# Designing a nanobody against a RelE/ParE family toxin

The target is a type II toxin-antitoxin system RelE/ParE family toxin from Acidobacteriota.

Target sequence: MSKPVIPRVLAEDDLDRARDHYLATAGTDVAVDFLHDFEKAVTLISRFPETGSPKYGYEPSLAGIRFWPLKKFPFLIFYIETEHQIDVWRVMHSNMDITAGLHDPDSLP

Starting nanobody, numbered sequentially along the chain: EVQLVESGGGVVQPGGSLRLSCVASRIGSVIFRMAWYRQTPGNQRDWLATIRGNGRTKYADSVKGRFTVSRDNAKNTVYLQMNSLRPEDTALYYCRDLIRLYWGQGTLVTVSS

Folding the sequences together gives this model.
Amino acid sequence: MSKPVIPRVLAEDDLDRARDHYLATAGTDVAVDFLHDFEKAVTLISRFPETGSPKYGYEPSLAGIRFWPLKKFPFLIFYIETEHQIDVWRVMHSNMDITAGLHDPDSLP
Amino acid sequence: EVQLVESGGGVVQPGGSLRLSCVASRIGSVIFRMAWYRQTPGNQRDWLATIRGNGRTKYADSVKGRFTVSRDNAKNTVYLQMNSLRPEDTALYYCRDLIRLYWGQGTLVTVSS
Repeated sequence: MSKPVIPRVLAEDDLDRARDHYLATAGTDVAVDFLHDFEKAVTLISRFPETGSPKYGYEPSLAGIRFWPLKKFPFLIFYIETEHQIDVWRVMHSNMDITAGLHDPDSLP
Repeated sequence: EVQLVESGGGVVQPGGSLRLSCVASRIGSVIFRMAWYRQTPGNQRDWLATIRGNGRTKYADSVKGRFTVSRDNAKNTVYLQMNSLRPEDTALYYCRDLIRLYWGQGTLVTVSS
């Protein structure tokens, strides 16, 4: 059926930072809403992984990467579909320098 | 509306073993970072172990070598295998979703001769 979606280490850290930002600036309800928006997007990615934009997949080291924008919040989910799972590499604010931030989350920083 | 439900607690003799389970009430496709904690009366909840979405684990020194956290992503379940139990391990055990910051209701483990 649909593949499991696994946030990798940097994506988990991205989620922590975004959630904590909204907790501090807008309160618990907004932070929860951000996470719900993320979950809804991931559900769609799990069912239709080929629908995300391949815009940044032009480099060999990023081959296969796609992104999916959140509906309510200005964040992009960067992911790669593998044979058995979908790996979320990053969850980045749309205003960030995307190409500077994309790299294999398991590679040495 | 996500609920975390712990189970598997009970009474066990010193040196015994128990396996705790934590099941999310709603099955989703996201594999969130999860943790186990425990609490004795009058004290703060103590962190025991964390498991990331990718399966990496980390343990508190007090339980390293005796406790093992694992997960079954198909069942949306996280486990805590507790071996070589001691009376000091008697506590209410909680799981926690570390991304969404939800707590379970807890399951009681009593280690007593």

Every structure and outcome described here is a model prediction rather than an experimental measurement.

## 1. Phenylalanine 32 to serine

A note on phenylalanine 32 to serine, in the binder's CDR1 loop: predicted binding goes down sharply. In the starting design, the ring rests against the target's Phe38 and Glu39. The variant cannot be placed reliably on the target, so we can only infer that the large hydrophobic side chain is missed. The starting design remains the parent, the best design so far and the basis of the next variant.

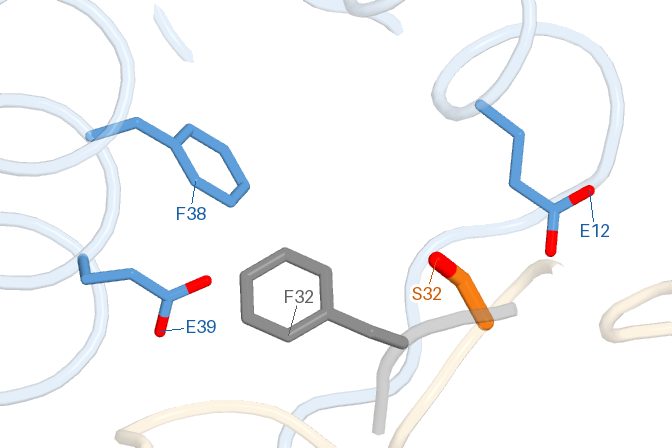
Phenylalanine 32 to serine, with the old side chain gray, the new one orange, and target Glu12, Phe38 and Glu39 blue. Dashes in these pictures mark polar contacts in a single prediction; the text follows the consensus of the predictions, so the two can differ.

## 2. Serine 29 to phenylalanine and arginine 33 to lysine

In the prediction, serine 29 to phenylalanine with arginine 33 to lysine, both in CDR1, appears to compromise binding. Phe29 meets the target's Glu39, but binder positions 29 and 31 lose their backbone hydrogen bonds to target Val5. Lys33 keeps the salt bridge that arginine makes with target Asp16. The lost backbone pairing is a plausible cause, although the two mutations cannot be separated. Neither is kept.

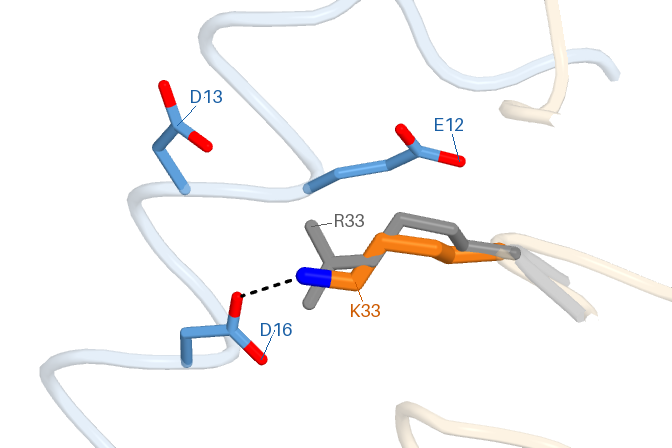
Arginine 33 to lysine, with target Glu12, Asp13 and Asp16.

## 3. Asparagine 54 to aspartate

As for asparagine 54 to aspartate, in CDR2, the binder ends up with better predicted binding. Asn54 only grazes the target's Ile6, Pro7 and Val9, whereas Asp54 lies against target Arg8 and forms a salt bridge with it. Adding a complementary charge at almost the same size probably explains the gain. This variant becomes the parent.

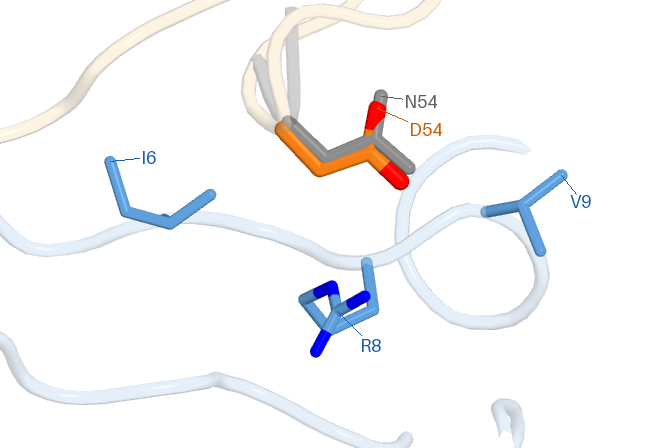
Asparagine 54 to aspartate, with target Ile6, Arg8 and Val9.

## 4. Glycine 53 to tryptophan

With glycine 53 to tryptophan, in CDR2, the binder is predicted to bind far less avidly. Gly53 hydrogen-bonds through its backbone to the target's Glu12, and such a close approach may leave no room for an indole ring. The variant yields no dependable bound structure in which to check this. The parent keeps glycine.

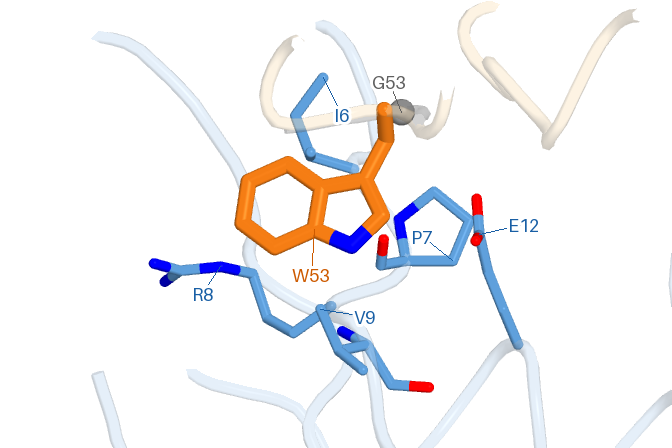
Glycine 53 to tryptophan, with target Ile6 through Val9 and Glu12.

## 5. Glycine 53 to serine and arginine 100 to asparagine

A note on glycine 53 to serine combined with arginine 100 to asparagine, the latter in CDR3: computed binding goes down steeply. Ser53 hydrogen-bonds to the target's Glu12 and Pro7 backbone. Asn100, however, gives up arginine's salt bridge to target Glu39 and hardly reaches Leu35. The binder shifts, and its Ser29 loses the backbone bond to target Val5.

Either mutation could be responsible, and both are discarded. Notice that new hydrogen bonds at one site can accompany a poorer interface overall.

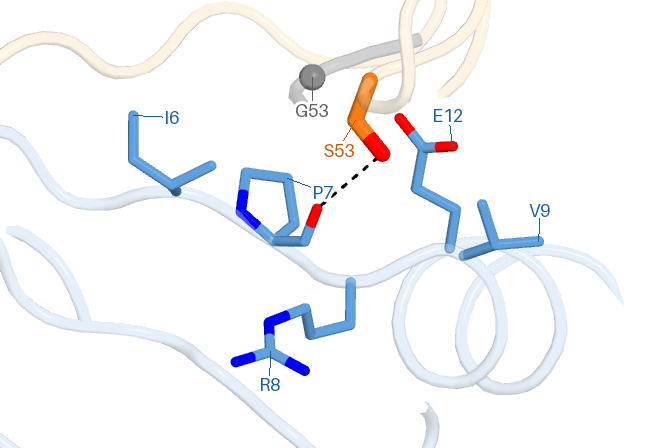
Glycine 53 to serine, with target Ile6 through Val9 and Glu12.

## 6. Serine 29 to proline

According to the model, serine 29 to proline appears to boost binding. Ser29 hydrogen-bonds to the target's Ser46 and Val5 backbone. Proline preserves the backbone bond and trades the other for ring contacts with Val42, Thr43 and Ser46 on a target helix. It may also stiffen CDR1 in a suitable shape. These benefits seem to outweigh a new approach between two positive residues, binder Arg33 and target Arg19. Pro29 joins Asp54 in the parent.

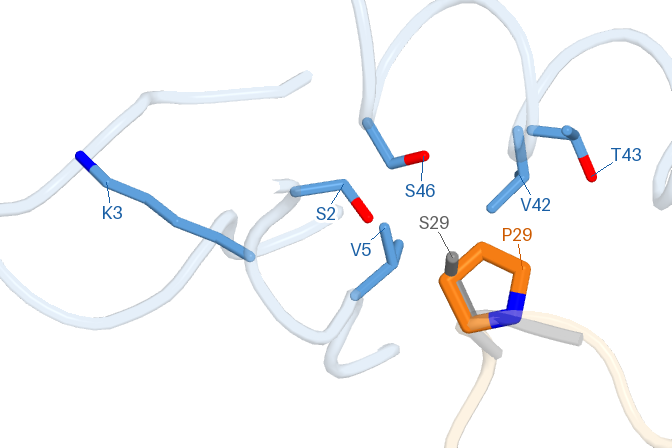
Serine 29 to proline, with target Val5, Val42, Thr43 and Ser46.

## 7. Arginine 100 to tyrosine

As for arginine 100 to tyrosine, the binder is expected to bind about as well as before. The salt bridge to the target's Glu39 becomes a hydrogen bond, and the ring lies along target Leu35, His36 and Glu39. The binder's Val30 and Ile99 also gain contact with target Phe38 and Leu35, respectively. Broader packing may roughly repay the lost charge pairing. The parent retains arginine.

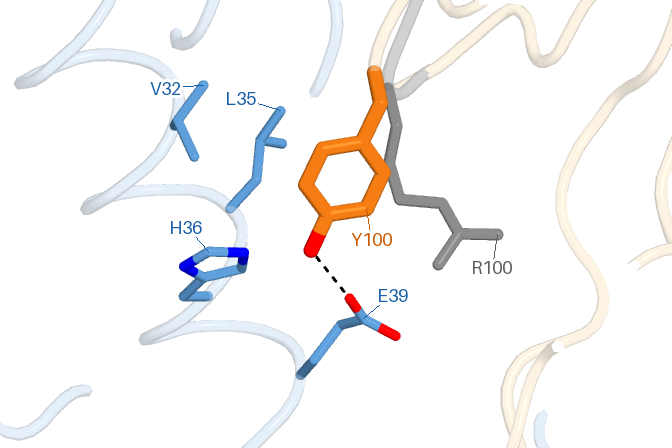
Arginine 100 to tyrosine, with target Val32, Leu35, His36 and Glu39.

## 8. Isoleucine 99 to leucine and arginine 100 to tyrosine

With isoleucine 99 to leucine and arginine 100 to tyrosine, both in CDR3, the model suggests the binder may well bind more avidly. Like isoleucine, Leu99 touches the target's Leu15 and makes a backbone hydrogen bond to its Arg19, and it also reaches target Leu35. Tyr100 repeats its contacts from variant 7, while binder Phe32 leaves target Glu39 for Glu12 and Leu15.

Since tyrosine alone is neutral, leucine appears to make the difference, at least alongside tyrosine. Its branch point, farther from the backbone, may fit this hydrophobic patch better. Both mutations enter the parent.

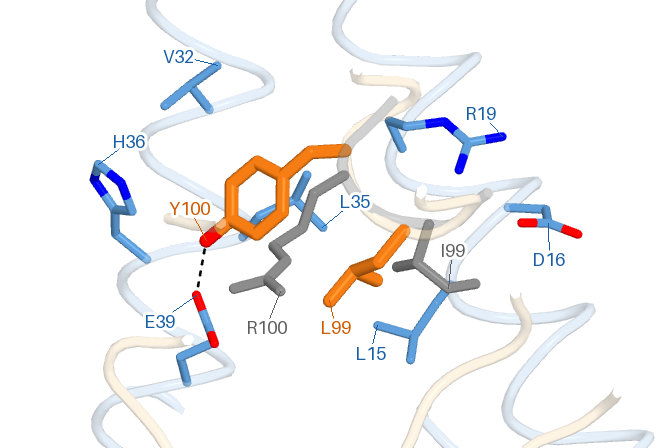
Isoleucine 99 to leucine and arginine 100 to tyrosine, with target Leu15, Arg19, Leu35, His36 and Glu39.

## 9. Glycine 28 to aspartate

A note on glycine 28 to aspartate, in CDR1: modelled binding goes down. Gly28 only skims the target's Glu39 and Thr43, but aspartate puts a negative charge against that glutamate. The repulsion probably outweighs a new hydrogen bond from binder Glu1 to target His36 and a salt bridge from binder Arg26 to target Glu39. Compare variant 3, where the added aspartate faces a positive partner. The parent is unchanged.

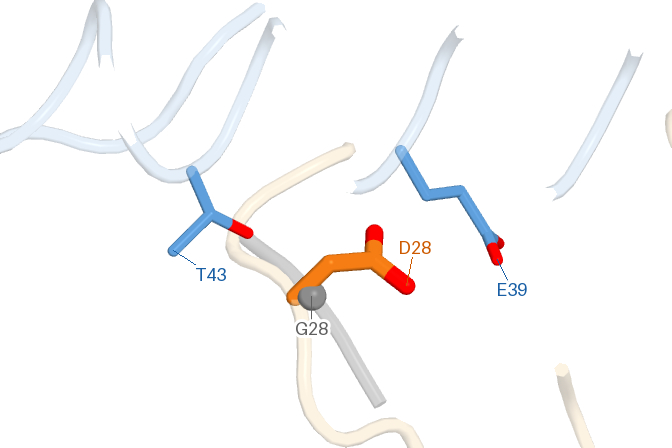
Glycine 28 to aspartate, with target Glu39 and Thr43.

## 10. Tyrosine 100 to leucine

In the calculation, tyrosine 100 to leucine appears to compromise binding severely. Leucine still touches the target's Leu35 but loses His36 and Glu39, and its side chain cannot form a hydrogen bond. Binder Val30 and Leu99 also part from target Phe38 and Leu15, respectively. Hydrophobicity alone seems insufficient on this partly polar surface, and tyrosine stays.

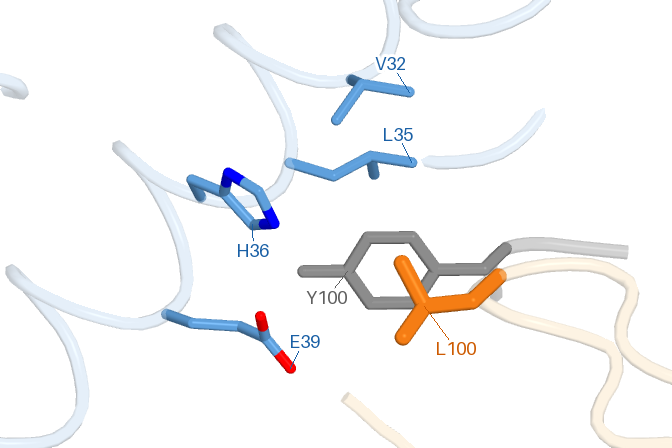
Tyrosine 100 to leucine, with target Val32, Leu35, His36 and Glu39.

## 11. Leucine 98 to arginine

As for leucine 98 to arginine, in CDR3, the binder ends up with much worse predicted binding. Both residues make the same backbone hydrogen bond to the target's Arg19, so the local contacts do not explain the drop. Farther away, binder Val30 loses target Phe38, and binder Phe32 loses target Glu12 and Leu15. Leucine may therefore help position CDR1, and the parent keeps it.

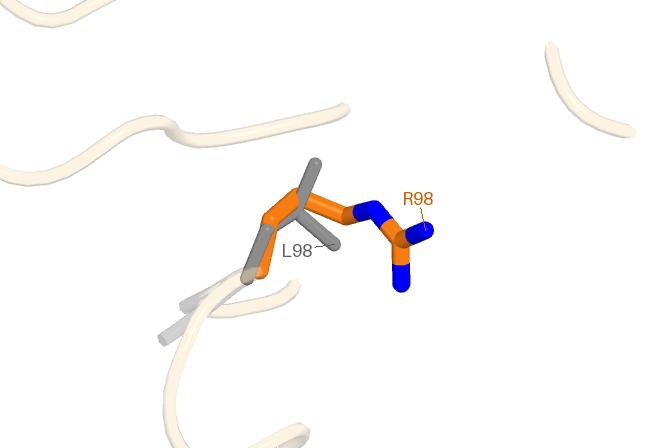
Leucine 98 to arginine, with no target residue near enough to be drawn.

## 12. Tyrosine 100 to lysine

With tyrosine 100 to lysine, the binder is expected to hold the target far less avidly. Lysine forms a salt bridge with the target's Glu39 but gives up the ring's contacts with Leu35 and His36. Arginine makes that bridge too and matches tyrosine in variant 7, so its broad, flat end may offer something lysine lacks. That comparison has isoleucine at binder position 99, which could also matter. The parent stands.

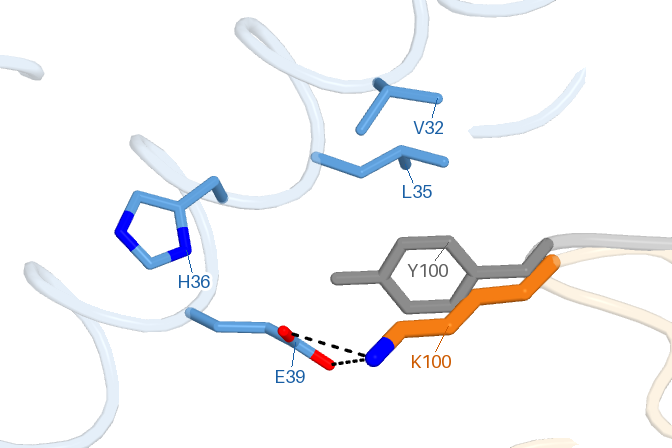
Tyrosine 100 to lysine, with target Val32, Leu35, His36 and Glu39.

## 13. Proline 29 to tyrosine

A note on proline 29 to tyrosine: predicted binding falls a long way. Proline's backbone bond to the target's Val5 disappears, as does its fit against Val42, Thr43 and Ser46. Tyrosine merely brushes target Glu39. The binder moves, and its Val30 comes away from target Pro7, Phe38 and Val42. As with phenylalanine in variant 2, an aromatic ring seems too bulky here. Proline is retained.

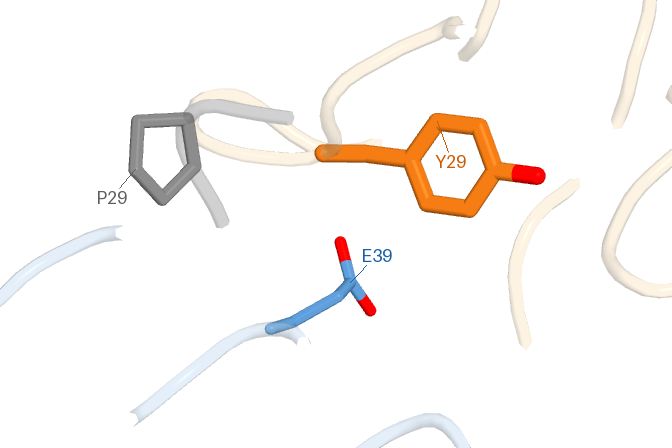
Proline 29 to tyrosine, with target Glu39 and the old binder overlaid on the new pose.

## 14. Proline 29 to threonine

According to the prediction, proline 29 to threonine appears to compromise binding. Threonine preserves the backbone bond to the target's Val5 but loses the close packing against Val5, Val42, Thr43 and Ser46. Together with the earlier serine, this suggests that proline's ring contributes beyond the backbone bond. The mutation is dropped.

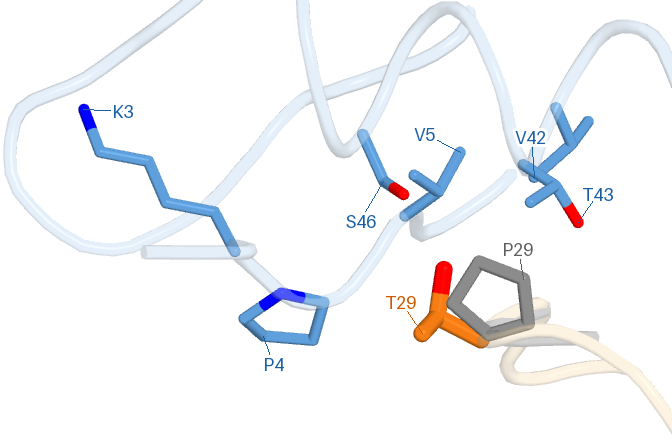
Proline 29 to threonine, with target Val5, Val42, Thr43 and Ser46.

## 15. Proline 29 to valine and glycine 53 to aspartate

As for proline 29 to valine with glycine 53 to aspartate, the binder ends up binding far worse in the model. Of proline's partners on the target, valine keeps only Val42. Asp53 touches target Ile6, but replaces glycine's backbone bond to target Glu12 with a close approach of negative charges. Binder Arg33 also loses its backbone hydrogen bond with that glutamate. Both mutations plausibly hurt, in unknown proportions, and neither is adopted.

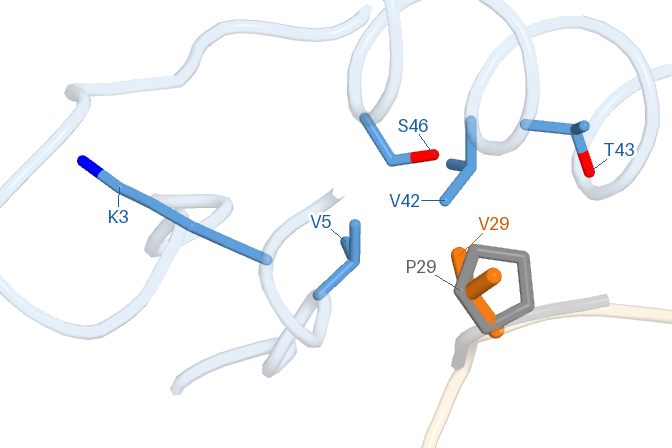
Proline 29 to valine, with target Val5, Val42, Thr43 and Ser46.

## 16. Phenylalanine 32 to asparagine

With phenylalanine 32 to asparagine, the prediction is that the binder may well bind less avidly. The parent's ring sits against the target's Glu12 and Leu15, whereas asparagine finds no lasting partner. Binder Arg33, Arg52 and Gly53 each lose a contact with target Glu12 as well. The ring probably supports this polar network, consistent with the decline on introducing serine in variant 1. Phenylalanine stays.

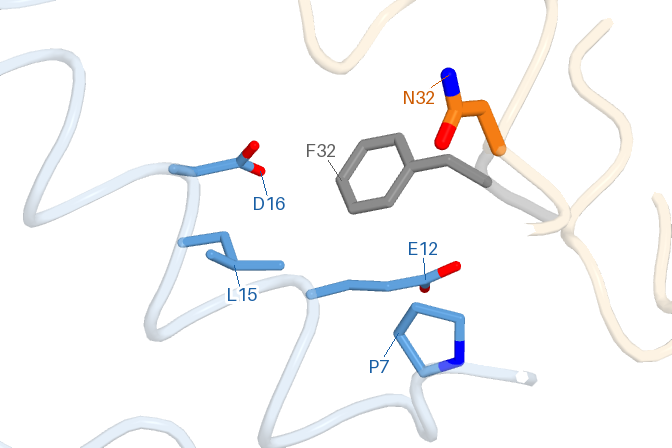
Phenylalanine 32 to asparagine, with target Pro7, Glu12, Leu15 and Asp16.

## The final design and what the target wants

The best design is variant 8, which carries serine 29 to proline, asparagine 54 to aspartate, isoleucine 99 to leucine and arginine 100 to tyrosine. It is predicted to bind far better than the starting nanobody, and its interface is modelled with confidence.

Final sequence: EVQLVESGGGVVQPGGSLRLSCVASRIGPVIFRMAWYRQTPGNQRDWLATIRGDGRTKYADSVKGRFTVSRDNAKNTVYLQMNSLRPEDTALYYCRDLLYLYWGQGTLVTVSS

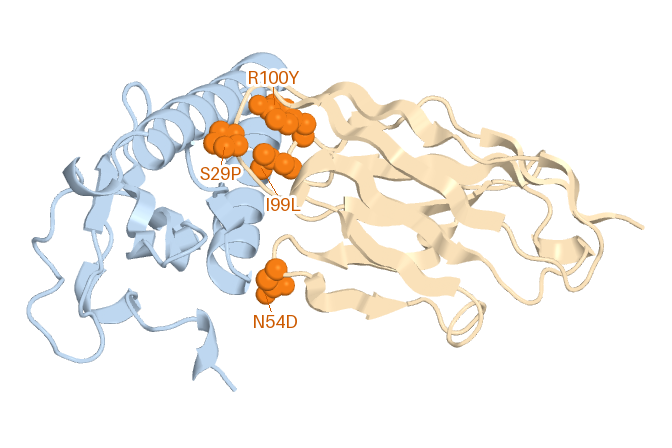
The final complex, with the target pale blue, the binder pale orange and the side chains that differ from the start as orange spheres.

In CDR1, the predictions favor backbone pairing of binder positions 29 and 31 with target Val5, supported by hydrophobic side chains. Proline is the best residue tried at 29, where it fits against target Val42, Thr43 and Ser46. Phenylalanine is preferred to small polar residues at 32.

Around CDR2, they favor complementary charges and a close backbone approach. Binder Asp54 pairs with target Arg8, binder Arg33 and Arg52 engage target Glu12, and Arg33 also reaches target Asp16. Glycine is preferred at 53.

In CDR3, they favor leucines at 98 and 99, both making backbone hydrogen bonds to target Arg19, with Leu99 covering target Leu15 and Leu35. Beside them, tyrosine at 100 combines broad packing with a hydrogen bond to target Glu39.

The predictions argue against aromatic bulk at binder positions 29 and 53, acidic side chains facing target Glu39 or probably Glu12, arginine at 98, and leucine or lysine at 100.